# Mutating a nanobody against a DUF664 domain-containing protein

The target was a DUF664 domain-containing protein from a Gammaproteobacteria bacterium.

Target sequence: MSAPPDDLLDQLLDLVDRLRRESADYLANPGDQQLWYNRGYANGMVLALRHLQQHDRLGDRLPDEPGAVDGHVSMPWGKAYRHGETVGRRETFEITGSKSS

Starting nanobody, numbered sequentially along the chain: QVQLVESGGGLVQAGGSLRLSCAASGFTVDTFATAWYRQAPGKEREWVAAIYGGIGIARYADSVKGRFTISRDNAKNTVYLQMNSLKPEDTAVYYCNVEVPGPDWVEENYWGQGTQVTVSA

All structures were computed, and each effect came from comparing predicted interfaces rather than from measurement.

## Phenylalanine in place of Trp105

Phenylalanine in place of Trp105, in the nanobody's CDR3 loop, was expected to reduce affinity sharply. The tryptophan had hydrogen-bonded to target Gln33 and rested against Gln33, Tyr37, Lys79, Ala80 and His83. Phenylalanine's smaller ring, with no hydrogen-bond donor, probably suited this site less well, but the variant could not be placed reliably. The starting design remained the baseline.

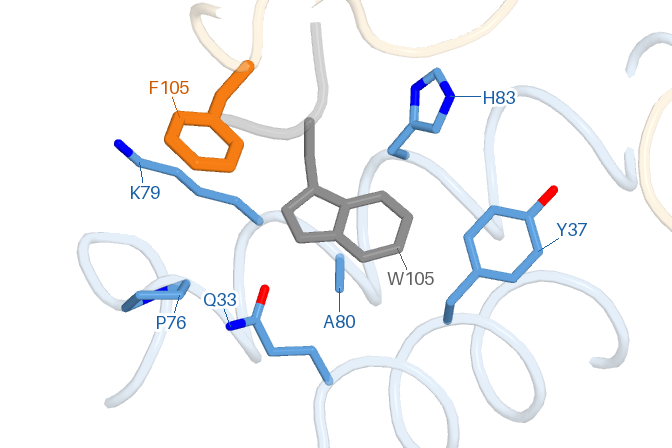
Phenylalanine (orange) in place of Trp105 (gray), laid onto the baseline pose, with target residues including Gln33, Tyr37 and His83 in blue. In every panel, a dashed line is a polar contact in that particular model; a bond that most other predictions lack is treated as absent in the text.

## Methionine in place of Tyr52

With methionine in place of Tyr52, in CDR2, a large drop in affinity was expected. The tyrosine had lain against target Glu91, Glu94 and Ile95 and hydrogen-bonded to Glu94. Methionine offered neither ring nor hydroxyl, though the modelled complex was too uncertain to show what it did instead.

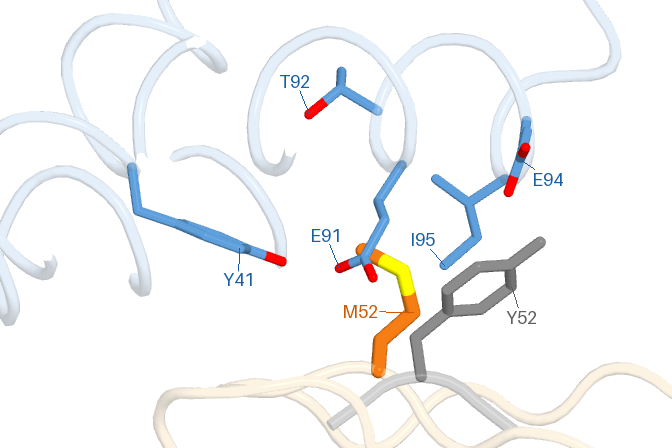
Methionine in place of Tyr52, with target Glu91, Glu94 and Ile95.

## Tyrosine in place of Ile55, asparagine in place of Pro101

This variant put tyrosine in place of Ile55 in CDR2 and asparagine in place of Pro101 in CDR3, and was expected to reduce affinity greatly. Ile55 had touched target Gln11, Leu12 and Leu15, while Pro101 had met target His83. No dependable binding arrangement emerged, so the cost of added bulk at one site could not be separated from that of added polarity at the other.

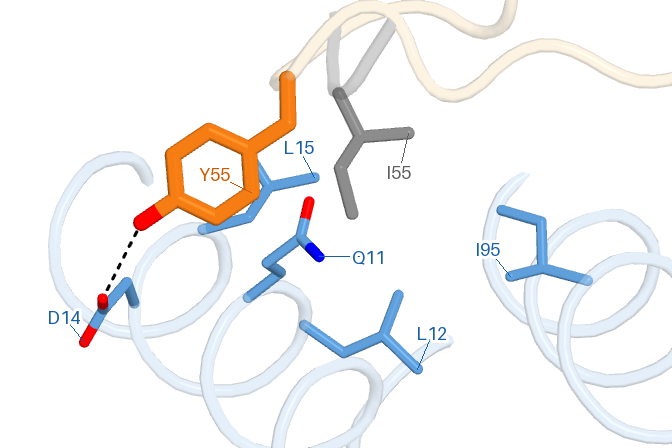
Tyrosine in place of Ile55, with target Gln11, Leu12 and Leu15.

## Leucine in place of Gly54, histidine in place of Arg59

Together, leucine in place of Gly54 and histidine in place of Arg59, both in CDR2, were expected to enhance affinity greatly. The glycine had only grazed target Arg18, whereas leucine settled against target Tyr41. The arginine's packing against target Ile95 gave way to a faint histidine contact with Glu94. Nanobody Tyr52, Ile55 and Ile57 also lost packing against target Glu94, Gln11 and Leu8, respectively.

Burying a nonpolar side chain against an aromatic ring may have outweighed these losses, although this variant isolated neither mutation. Both entered the baseline.

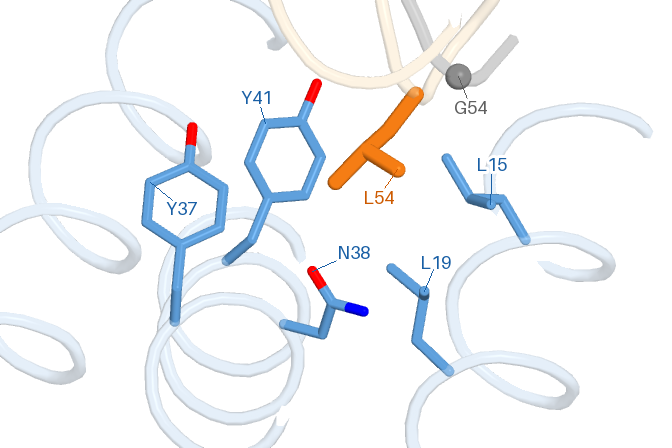
Leucine in place of Gly54, with target Leu15, Leu19, Tyr37, Asn38 and Tyr41.

## Methionine in place of Tyr52, lysine in place of Leu54

Pairing methionine in place of Tyr52 with lysine in place of Leu54 was expected to reduce affinity steeply. Methionine kept the contact with target Glu91 but lost Ile95 and the hydrogen bond to Glu94. Lysine still lay against target Tyr41, and the backbones of nanobody Thr31 and Ile55 gained hydrogen bonds to target Tyr37 and Tyr41, respectively. The lost contacts or a charge in largely nonpolar surroundings could have been responsible, and the pair was dropped.

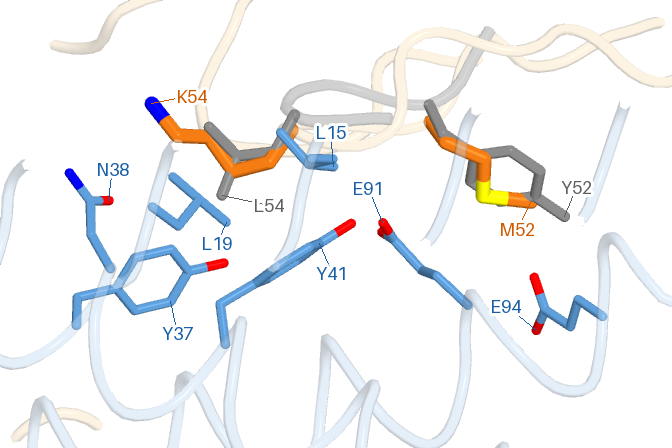
Methionine in place of Tyr52 and lysine in place of Leu54, with target Tyr37, Tyr41, Glu91 and Glu94.

## Phenylalanine in place of Ile55

For phenylalanine in place of Ile55, expected affinity fell far below the baseline. The isoleucine had fitted among target Leu12, Leu15, Tyr41, Glu91 and Ile95. A rigid ring may have been too bulky for this space between helices, but there was no trustworthy pose to confirm it.

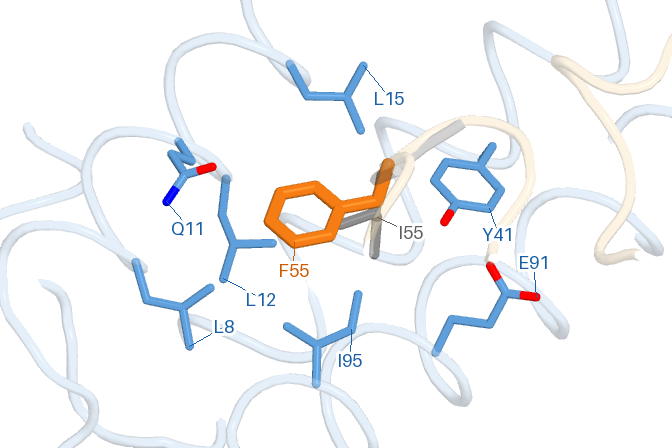
Phenylalanine in place of Ile55, with target Leu12, Leu15, Tyr41, Glu91 and Ile95.

## Methionine in place of Tyr52, alongside Leu54 and His59

Methionine in place of Tyr52, now made alone on the baseline carrying Leu54 and His59, was expected to enhance affinity. It gave up the hydrogen bond to target Glu94 but preserved packing against Glu91 and Ile95. Nearby, the backbone of nanobody Gly53 gained a hydrogen bond to target Glu91, and nanobody Leu54 reached target Leu19 and Asn38.

The flexible methionine may have let the loop settle closer, a benefit that apparently depended on its neighbours, given the opposite result in the starting design. The comparison also implicated lysine in the earlier pairing with Met52. Methionine joined the baseline.

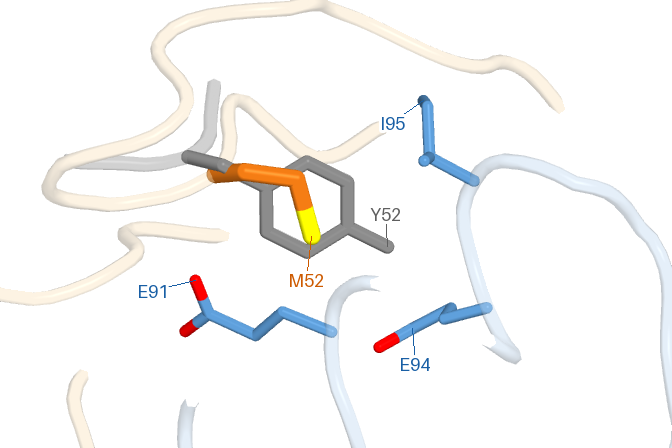
Methionine in place of Tyr52, with target Glu91, Glu94 and Ile95.

## Proline in place of Glu99

In CDR3, proline in place of Glu99 was expected to enhance affinity. The glutamate's salt bridge to target Arg90 disappeared, and proline hardly reached that residue. However, the backbone of nanobody Leu54 gained a hydrogen bond to target Tyr41, and nanobody Ile57 regained target Leu8. Proline's restricted backbone may have improved how the whole nanobody sat, and the mutation was carried forward.

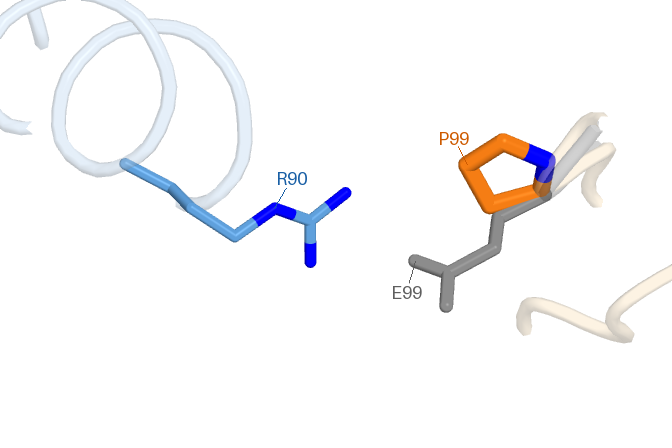
Proline in place of Glu99, with target Arg90.

## Leucine in place of Ala50

Leucine in place of Ala50, in CDR2, brought a large expected reduction in affinity. Both side chains merely brushed target Glu94. Elsewhere, nanobody Glu107 gained a hydrogen bond to target His83, but Leu54 lost its backbone bond to target Tyr41, and Ile57 left target Leu8 and Gln11. The extra bulk probably displaced the loop without adding useful contact of its own.

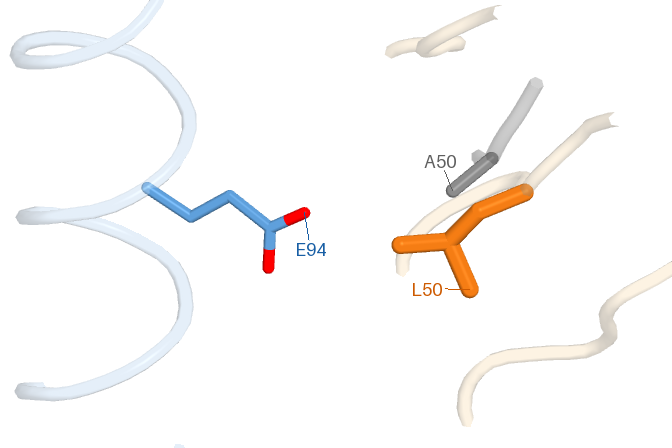
Leucine in place of Ala50, with target Glu94.

## Threonine in place of Gly53

Putting threonine in place of Gly53, in CDR2, was expected to reduce affinity substantially. Threonine retained the backbone hydrogen bond to target Glu91 and added a side-chain bond to it. Yet nanobody Thr31 and Phe32 came away from target Tyr37, and Met52 from target Glu94. Making room for a branched side chain apparently cost more than the new bond returned.

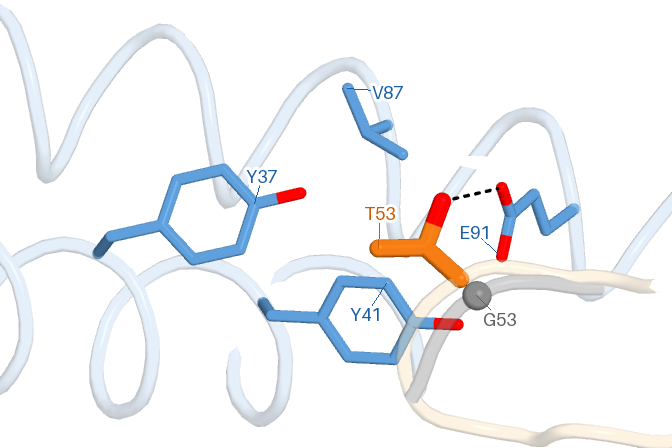
Threonine in place of Gly53, with target Tyr37, Tyr41, Val87 and Glu91.

## Valine in place of Leu54

With valine in place of Leu54, affinity was expected to fall sharply. Leucine had contacted target Leu19, Tyr37, Asn38 and Tyr41. Valine kept Leu19 and Tyr41 and added Leu15, but lost the others and the backbone bond to Tyr41. Nanobody Met52 and Ile57 also shed contacts, suggesting that the position needed leucine's reach as well as its nonpolar character.

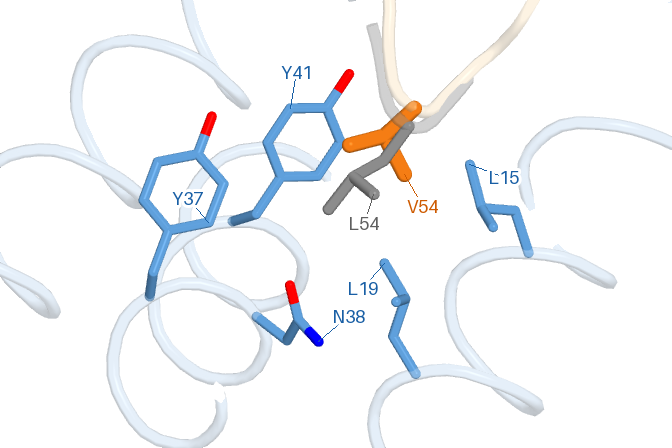
Valine in place of Leu54, with target Leu15, Leu19, Tyr37, Asn38 and Tyr41.

## Phenylalanine in place of Trp105, alongside Pro99

Retried on the current baseline, phenylalanine in place of Trp105 was expected to reduce affinity. The smaller ring kept target Lys79 and Ala80 and picked up Pro76, but no longer reached Gln33, Tyr37 or His83. New hydrogen bonds from nanobody Thr31 to target Tyr37 and from nanobody Glu107 to target His83 seemingly could not replace tryptophan's broad surface and its bond to Gln33.

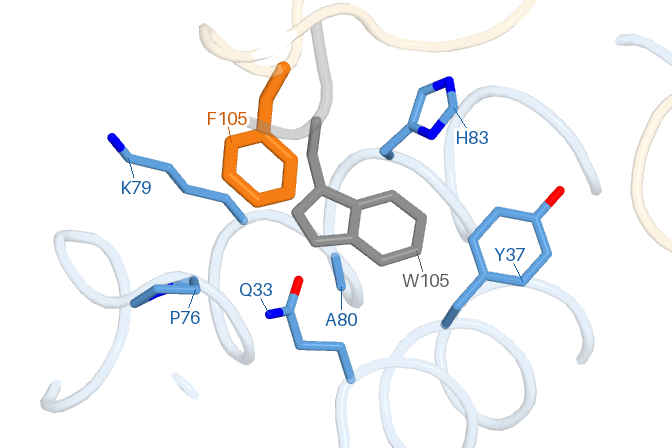
Phenylalanine in place of Trp105, with target Gln33, Tyr37, Pro76, Lys79, Ala80 and His83.

## Tyrosine in place of Asp104

Tyrosine in place of Asp104, in CDR3, was expected to leave affinity essentially unchanged. Each residue only skimmed target Lys79, which probably explained why exchanging a charge for an aromatic ring mattered so little. The baseline kept its aspartate.

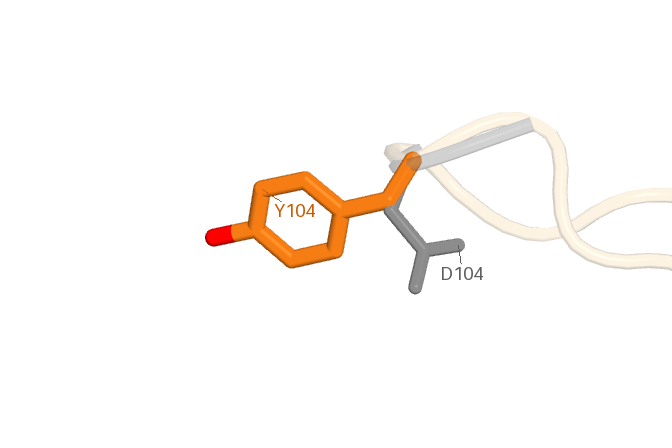
Tyrosine in place of Asp104, with no target residue near enough to be drawn.

## Lysine in place of Leu54, histidine in place of Glu107

A variant with lysine in place of Leu54 and, in CDR3, histidine in place of Glu107 was expected to reduce affinity greatly. Of leucine's contacts, lysine retained only the packing against target Tyr41. The glutamate had leaned on target His83 and formed a salt bridge with Arg90, whereas histidine found no lasting partner. Nanobody Ile57 also lost packing, and His59 lost a hydrogen bond to target Glu94. Either mutation could have contributed.

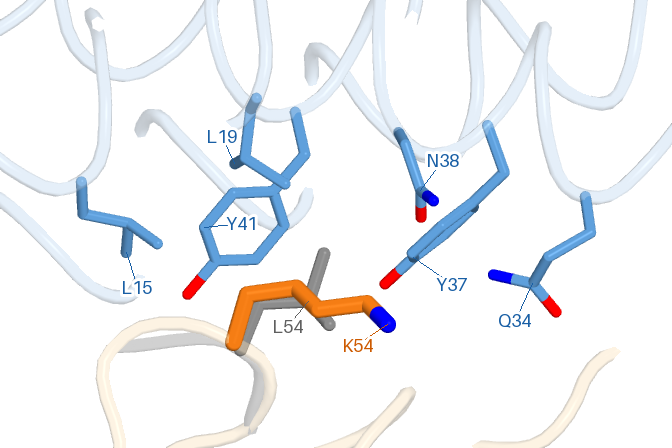
Lysine in place of Leu54, with target Leu19, Tyr37, Asn38 and Tyr41.

## Leucine in place of Ile55

Leucine in place of Ile55 lowered the expected affinity. It still touched target Leu12, Leu15, Tyr41 and Glu91, but lost Met45 and the backbone hydrogen bond to Tyr41. The backbone bonds from nanobody Gly53 and Leu54 to the target vanished too. With side-chain size unchanged, the position of the branch was the likely cause.

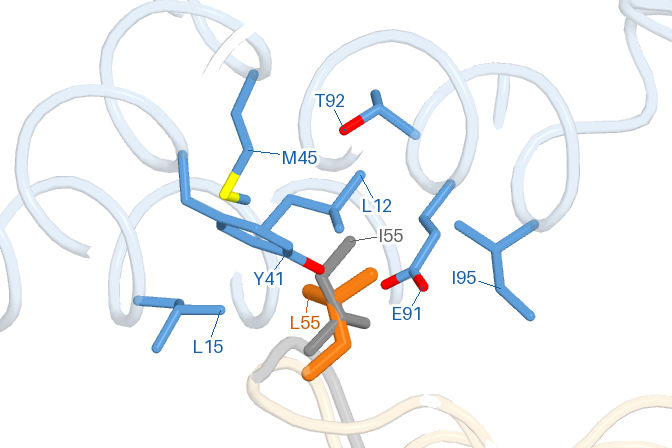
Leucine in place of Ile55, with target Leu12, Leu15, Tyr41, Met45 and Glu91.

## Glycine in place of Leu54

Restoring glycine in place of Leu54 was expected to reduce affinity severely. It removed the side chain that had met target Leu19, Tyr37, Asn38 and Tyr41, and the nanobody's placement became uncertain. This single reversal supported the view that leucine itself mattered, at least in the current baseline.

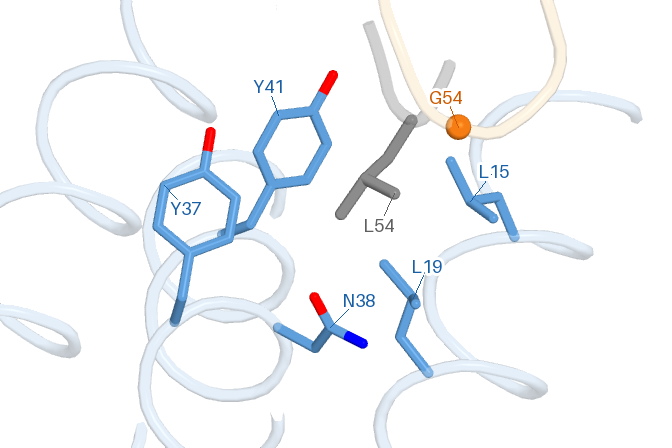
Glycine in place of Leu54, laid onto the baseline pose, with target Leu19, Tyr37, Asn38 and Tyr41.

## Tryptophan in place of Ile57

For tryptophan in place of Ile57, in CDR2, a major loss of affinity was expected. Tryptophan preserved the contacts with target Leu8, Gln11 and Ile95 and added a hydrogen bond to Gln11. However, nanobody Met52 lost target Ile95, while Leu54 lost target Asn38 and its backbone bond to Tyr41. The large ring may have pushed the rest of the loop out of position.

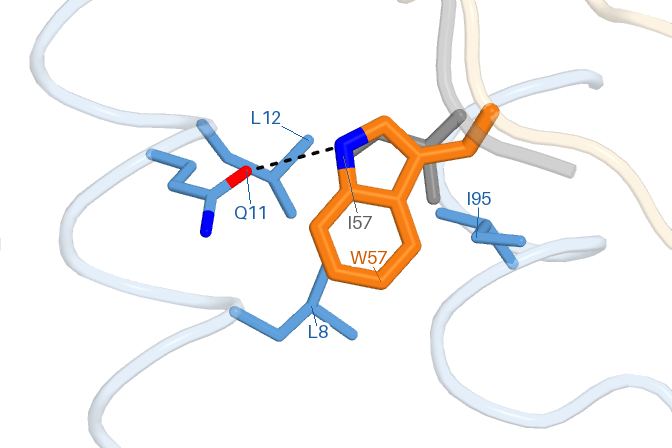
Tryptophan in place of Ile57, with target Leu8, Gln11, Leu12 and Ile95.

## The final design and what the predictions favored

The best design carried methionine in place of Tyr52, leucine in place of Gly54, histidine in place of Arg59 and proline in place of Glu99. Its interface was modelled with confidence, and its expected affinity was far above that of the starting nanobody.

Final sequence: QVQLVESGGGLVQAGGSLRLSCAASGFTVDTFATAWYRQAPGKEREWVAAIMGLIGIAHYADSVKGRFTISRDNAKNTVYLQMNSLKPEDTAVYYCNVPVPGPDWVEENYWGQGTQVTVSA

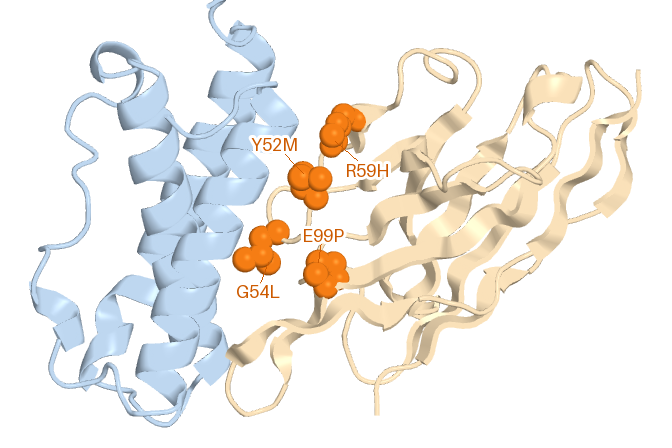
The final complex, with the target in pale blue, the nanobody in pale orange and the side chains that differ from the start as orange spheres.

The predictions favored a closely fitted, nonpolar CDR2 against the target's helices. That meant leucine at nanobody position 54 against target Leu19, Tyr37, Asn38 and Tyr41, isoleucine at 55 reaching target Leu12, Leu15 and Met45, and isoleucine at 57 beside target Leu8, Gln11 and Ile95. Backbone hydrogen bonds to target Tyr41 and Glu91 accompanied this packing. Methionine was preferred at 52 only with Leu54 and His59 present. His59 bonded to target Glu94, but its contribution was never isolated.

In CDR3, the predictions favored tryptophan at 105, spanning target Gln33, Tyr37 and His83, and proline at 99, even at the price of a salt bridge. Nanobody Glu107 maintained its own bridge to target Arg90, while position 104 tolerated tyrosine.

They disfavored extra bulk at nanobody positions 50, 53, 55 and 57, altered branching at 55, a shorter or charged residue at 54, and a smaller ring at 105. Added hydrogen bonds at 53 and 57 brought no predicted benefit when neighbouring residues lost their fit.